Biochemist: The target is an HTH LysR-type domain-containing protein from Klebsiella pneumoniae: MSPFSRFAHYFIAVARCGSLRRAAEQLHISASAINRQILQAEEAFGTPLFERLPEGLRMTTAGELLYDNLLRWQRSFARRGRNSMSCRG

The starting binder is a nanobody, numbered sequentially along its chain: QVQLQESGGGLVQSGGSLRLSCAASRNNVRINIMGWYRQAPGNQRELVASIIGERMTGYVDSVKGRFTISRDIAENTVYLQMNSLNPEDTAVYYCKGLVIRSSSADDYWGKGTQVTVSS

How does it sit?

Structural biologist: Every structure and binding outcome here is a computer prediction rather than a measurement. The nanobody lies against a largely helical, hydrophobic face. Its CDR1 meets target Phe45, CDR2 covers Phe4 and Phe7, and CDR3 reaches Ala62, Leu65 and Leu66, while the framework touches Trp73 and Phe77. Binder Arg30 and Thr57 hydrogen-bond to the backbone of target Ala44 and Phe4, respectively.

Biochemist: What does Gly58→Ser in the binder's CDR2 do?

Structural biologist: Gly58 grazes target Ser2, Phe4 and Phe77. The mutation is computed to be unfavorable, so glycine stays. No reliable binding arrangement emerges; perhaps even a small side chain crowds those rings.

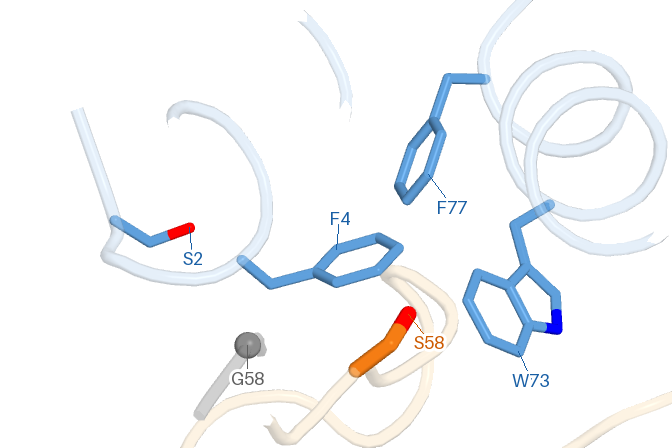
Gly58→Ser near target Ser2, Phe4, Trp73 and Phe77, with the old side chain gray, the new one orange and target residues blue. Here and below, any dashes link polar atoms that lie close in one sampled model; the description keeps to bonds found in a majority of the models.

Biochemist: And Asn32→Gly, in CDR1?

Structural biologist: Asn32 rests against target Phe45. This is computed to be favorable and becomes the best design so far. Glycine only brushes target Ala44 and Phe45, and some contacts go, including binder Arg30's bond to Ala44, but binder Leu98 now reaches Phe45. Removing the side chain may let the surrounding loops settle around that ring.

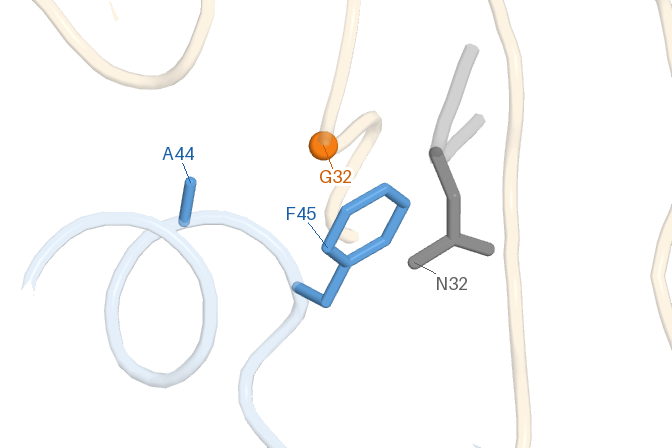
Asn32→Gly beside target Ala44 and Phe45.

Biochemist: What about Ile100→Arg, in CDR3?

Structural biologist: Ile100 nestles among target Phe45, Ala62, Leu65 and Leu66. Arginine is computed to be strongly unfavorable. The complex has no dependable arrangement, plausibly because a long, charged side chain suits that hydrophobic patch poorly.

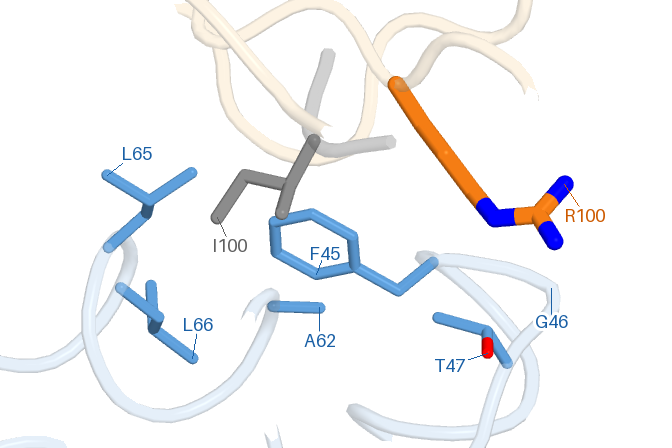
Ile100→Arg with target Phe45, Ala62, Leu65 and Leu66.

Biochemist: How does Ser50→Asn fare?

Structural biologist: Ser50, in CDR2, touches target Phe4. The design with asparagine is computed to be favorable and is now the best so far. It keeps that contact, and binder Met56 gains target Pro3. The larger side chain may seat CDR2 more snugly.

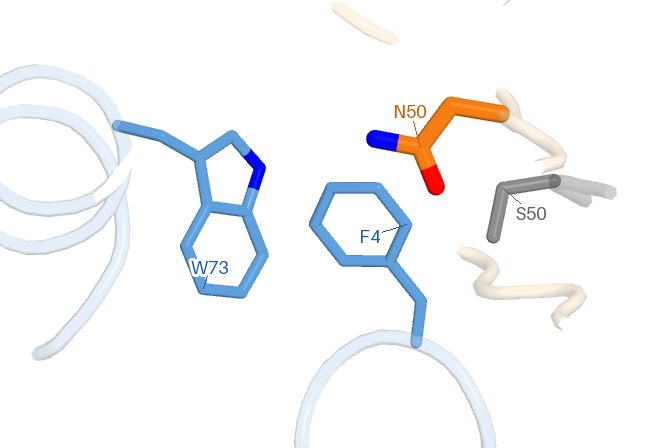
Ser50→Asn with target Phe4 and Trp73.

Biochemist: Suppose we take Ile100→Thr.

Structural biologist: Isoleucine still spans target Phe45, Ala62, Leu65 and Leu66. Replacing it is computed to be highly unfavorable. Threonine hydrogen-bonds to Phe45's backbone and touches target Thr47, but loses Ala62 and both leucines. Binder Lys96 gains a hydrogen bond to target Asn69, though it also nears the like-charged target Arg72. The new polar bonds apparently cannot replace the hydrophobic burial.

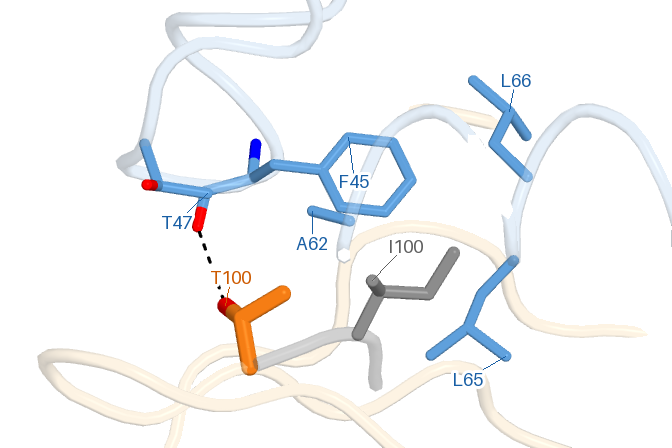
Ile100→Thr with target Phe45, Thr47, Ala62, Leu65 and Leu66.

Biochemist: What happens with Gly32→Leu?

Structural biologist: Gly32 makes only glancing contact with target Ala44 and Phe45. Leucine is computed to be unfavorable by a wide margin. It reaches target Phe45 and Leu66, but binder Ile33 loses Phe45, Met56 loses target Pro3, and Arg30 loses the bond it has by now to target Glu43's backbone. The bulk seems to displace its neighbors.

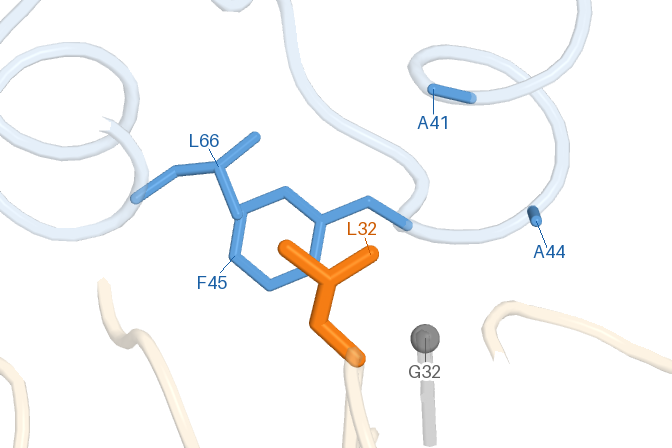
Gly32→Leu with target Ala41, Ala44, Phe45 and Leu66.

Biochemist: And Ser103→Lys, in CDR3?

Structural biologist: Ser103 skims target Thr61 and Leu65. The mutation is computed to be neutral, so serine stays. Lysine skims the same pair, probably leaving its charge in solvent.

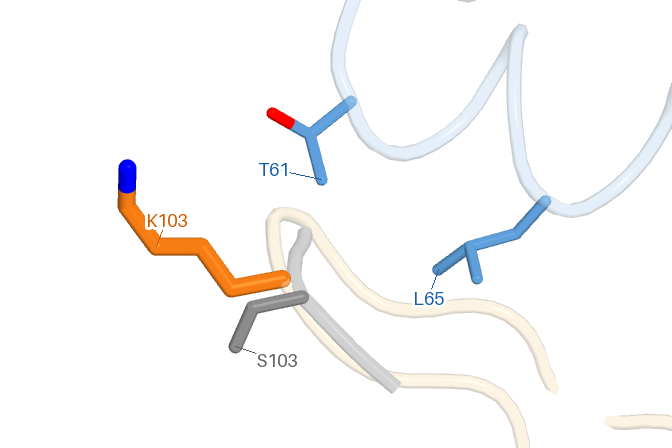
Ser103→Lys near target Thr61 and Leu65.

Biochemist: Next door, Ser102→Tyr?

Structural biologist: Ser102 lightly touches target Thr61 and Ala62. Predicted binding is essentially unchanged, and the mutation is not kept. The ring adds no substantial contact, suggesting this position lies at the rim.

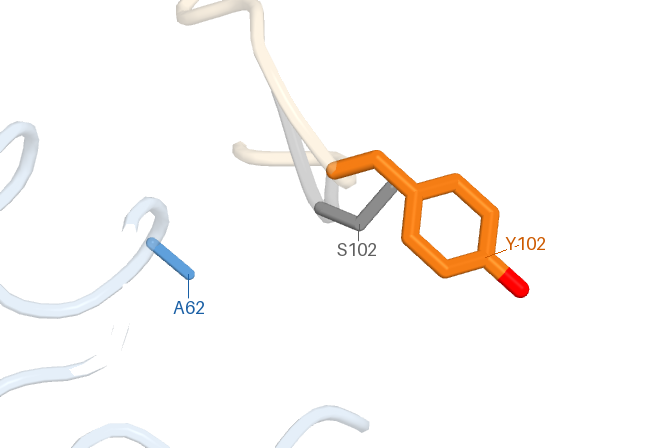
Ser102→Tyr near target Ala62.

Biochemist: What of Ile31→Leu, in CDR1?

Structural biologist: Ile31 just brushes target Ala44. The swap is computed to be unfavorable. Leucine has no consistent target contact; binder Leu47 and Asn50 gain target Trp73, while Met56 loses target Gln37. These shifts do not clearly explain the result.

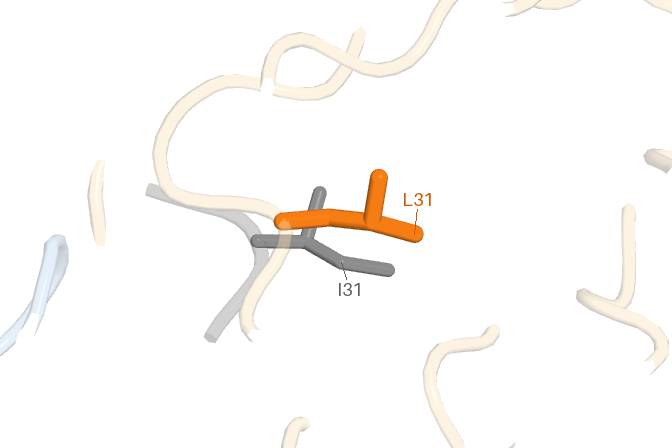
Ile31→Leu, with no target residue close enough to be drawn.

Biochemist: How about Arg101→Lys?

Structural biologist: Arg101, in CDR3, grazes target Ala62. Lysine is computed to make little difference, so arginine remains. It keeps the positive charge and only brushes target Ala62 and Leu65, so presumably little is at stake.

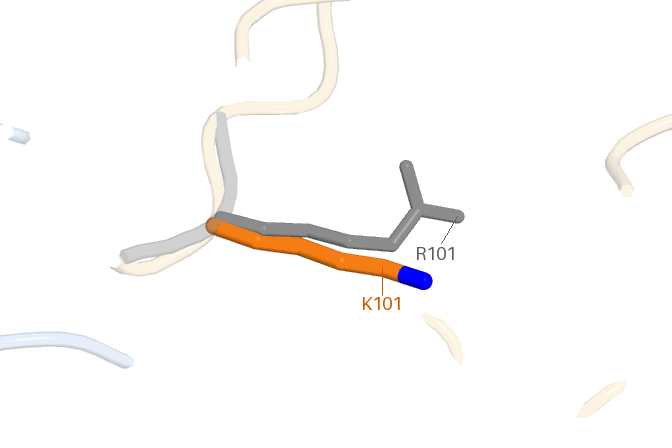
Arg101→Lys, with no target residue close enough to be drawn.

Biochemist: And Met56→Trp, in CDR2?

Structural biologist: Met56 lies across target Pro3, Phe7, Gln37 and Gln40. This design is computed to be about level with the best so far and is not adopted. Tryptophan keeps those contacts and adds target Ala41, while binder Leu98 loses target Phe45. There seems to be room for a ring, without net benefit.

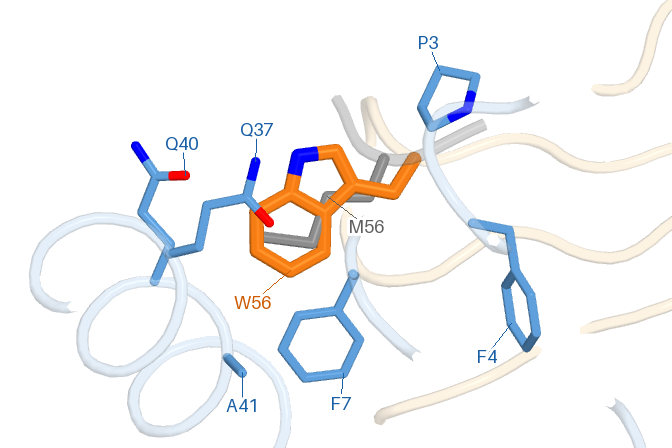
Met56→Trp with target Pro3, Phe7, Gln37, Gln40 and Ala41.

Biochemist: What does Ser102→Gln give?

Structural biologist: The serine has only its faint contacts with target Thr61 and Ala62. Glutamine is computed to be neutral too, and serine stays. Like tyrosine, it merely skims that pair, as expected of an exposed position.

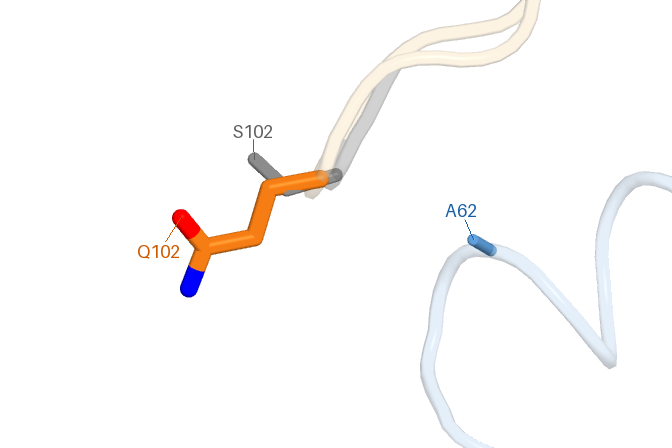
Ser102→Gln near target Ala62.

Biochemist: What about Ile52→Leu, in CDR2?

Structural biologist: Ile52 sits against target Phe4 and Phe7. Leucine is computed to be favorable, giving a new best design so far. It holds both rings and adds target Ala41. Branching farther from the backbone probably lets the same volume fit this hydrophobic surface better.

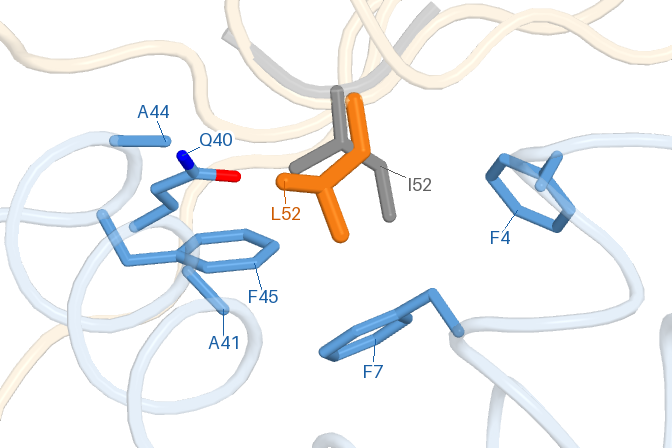
Ile52→Leu with target Phe4, Phe7 and Ala41.

Biochemist: And Ile100→Asn?

Structural biologist: Ile100 is still bedded in target Phe45, Ala62, Leu65 and Leu66. The computed effect is sharply unfavorable. Asparagine leaves all four for target Thr47, although binder Leu98 picks up Leu65. As with arginine and threonine, a polar group seems a poor substitute here.

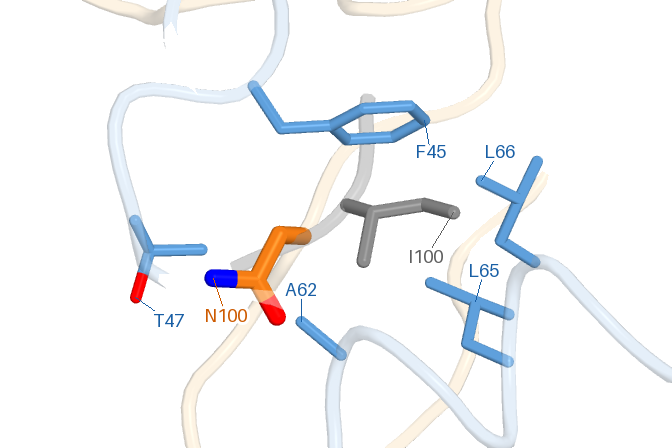
Ile100→Asn with target Phe45, Thr47, Ala62, Leu65 and Leu66.

Biochemist: How does Ile33→Arg fare?

Structural biologist: Ile33, in CDR1, bridges target Phe4 and Phe45. Arginine there is computed to be very unfavorable. Its placement is too uncertain to assign contacts, but burying a bulky charge among hydrophobic residues is a likely cost.

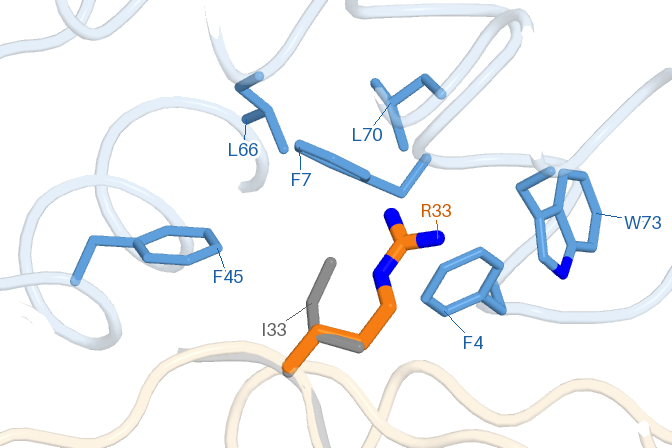
Ile33→Arg laid onto the earlier design's pose, with target Phe4, Phe7, Phe45 and Trp73.

Biochemist: What if we revert, with Asn50→Ser?

Structural biologist: Asn50 leans on target Phe4. Going back is computed to be unfavorable, so asparagine stays. Serine still touches Phe4, but binder Met56 loses target Pro3. That mirrors the forward mutation and suggests asparagine helps position the loop.

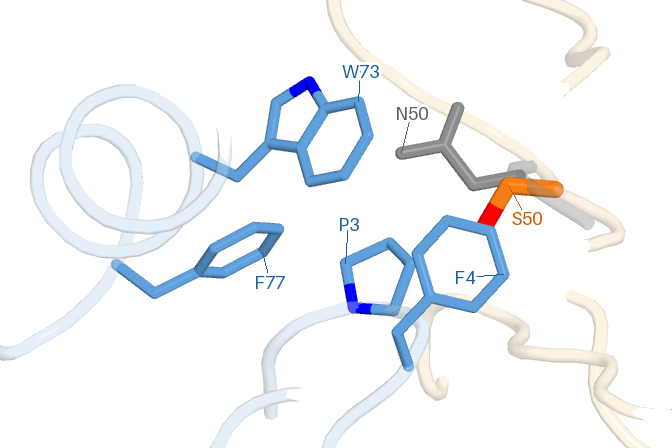
Asn50→Ser with target Pro3, Phe4, Trp73 and Phe77.

Biochemist: And Met56→Phe?

Structural biologist: Methionine covers target Pro3, Phe7, Gln37 and Gln40. No appreciable change is predicted, and it is retained. Phenylalanine covers the same four, and binder Leu52 gains target Phe45. All three large hydrophobic side chains appear to serve similarly.

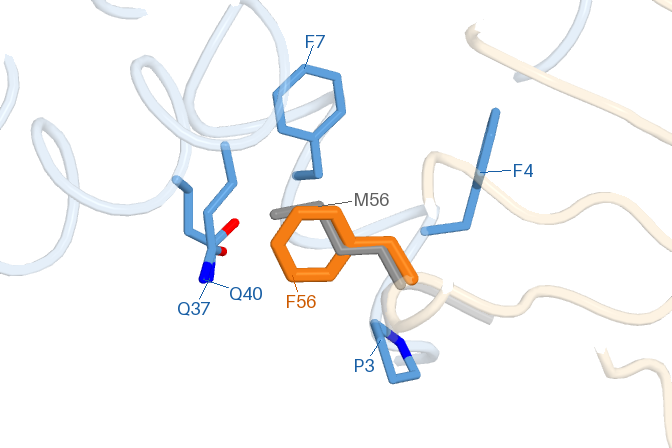
Met56→Phe with target Pro3, Phe7, Gln37 and Gln40.

Biochemist: What does Leu52→Val do?

Structural biologist: Leu52 contacts target Phe4, Phe7 and Ala41. Shortening it is computed to be unfavorable. Valine keeps the rings but loses Ala41, and binder Met56 loses target Gln40. Like isoleucine, valine branches next to the backbone and seems to lack leucine's reach.

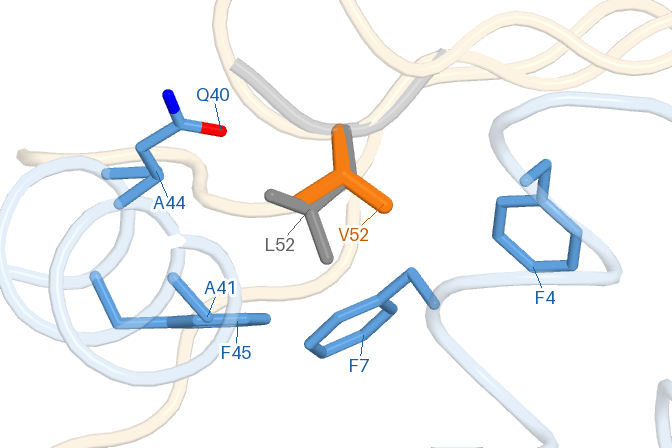
Leu52→Val with target Phe4, Phe7, Gln40 and Ala41.

Biochemist: And Gly32→Ile?

Structural biologist: Glycine sits lightly by target Ala44 and Phe45. This mutation is computed to be severely unfavorable. Isoleucine touches Phe45, as does binder Leu52, but binder Leu98 and Ile100 both lose that ring, and Arg30's backbone partner shifts from target Glu43 to Phe45. As with leucine, a side chain here seems to obstruct better contacts.

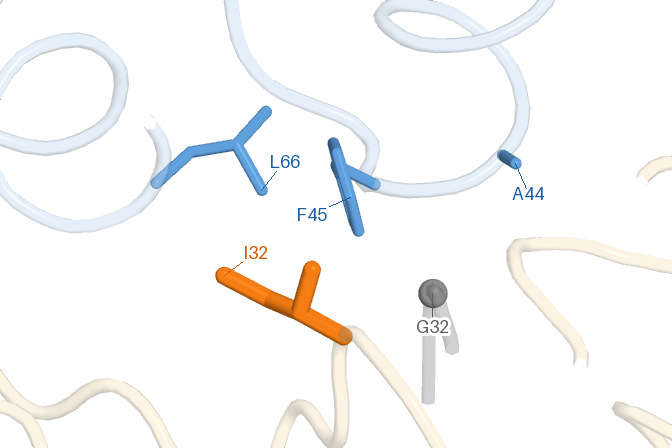
Gly32→Ile with target Ala44, Phe45 and Leu66.

Biochemist: Which design comes out best overall?

Structural biologist: The one carrying Asn32→Gly + Ser50→Asn + Ile52→Leu. It is computed to be far more favorable than the start, with a confidently predicted interface. Its sequence is: QVQLQESGGGLVQSGGSLRLSCAASRNNVRIGIMGWYRQAPGNQRELVANILGERMTGYVDSVKGRFTISRDIAENTVYLQMNSLNPEDTAVYYCKGLVIRSSSADDYWGKGTQVTVSS

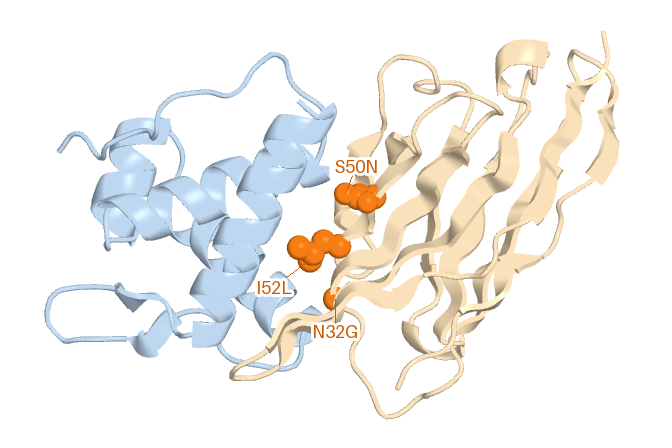
The whole final complex, with the target pale blue, the binder pale orange and side chains that differ from the start as orange spheres.

Biochemist: So what does this target want from a binder?

Structural biologist: The predictions favor well-fitted hydrophobic cover for target Phe4, Phe7, Phe45 and the patch around Leu65. On the binder, that means Ile100 against Phe45, Ala62, Leu65 and Leu66, Ile33 between Phe4 and Phe45, and Leu52 reaching from Phe4 and Phe7 to Ala41. Binder Arg30 and Thr57 add hydrogen bonds to the target backbone, though neither is varied here.

They also favor glycine at binder positions 32 and 58, asparagine over serine at 50, and isoleucine over leucine at 31. Position 56 accepts methionine, phenylalanine or tryptophan, and the mutations at 101 to 103 matter little. What they disfavor most is a polar or charged residue at 100, arginine at 33, and bulk at 32, where touching target Phe45 directly appears to cost the neighboring residues their own contacts.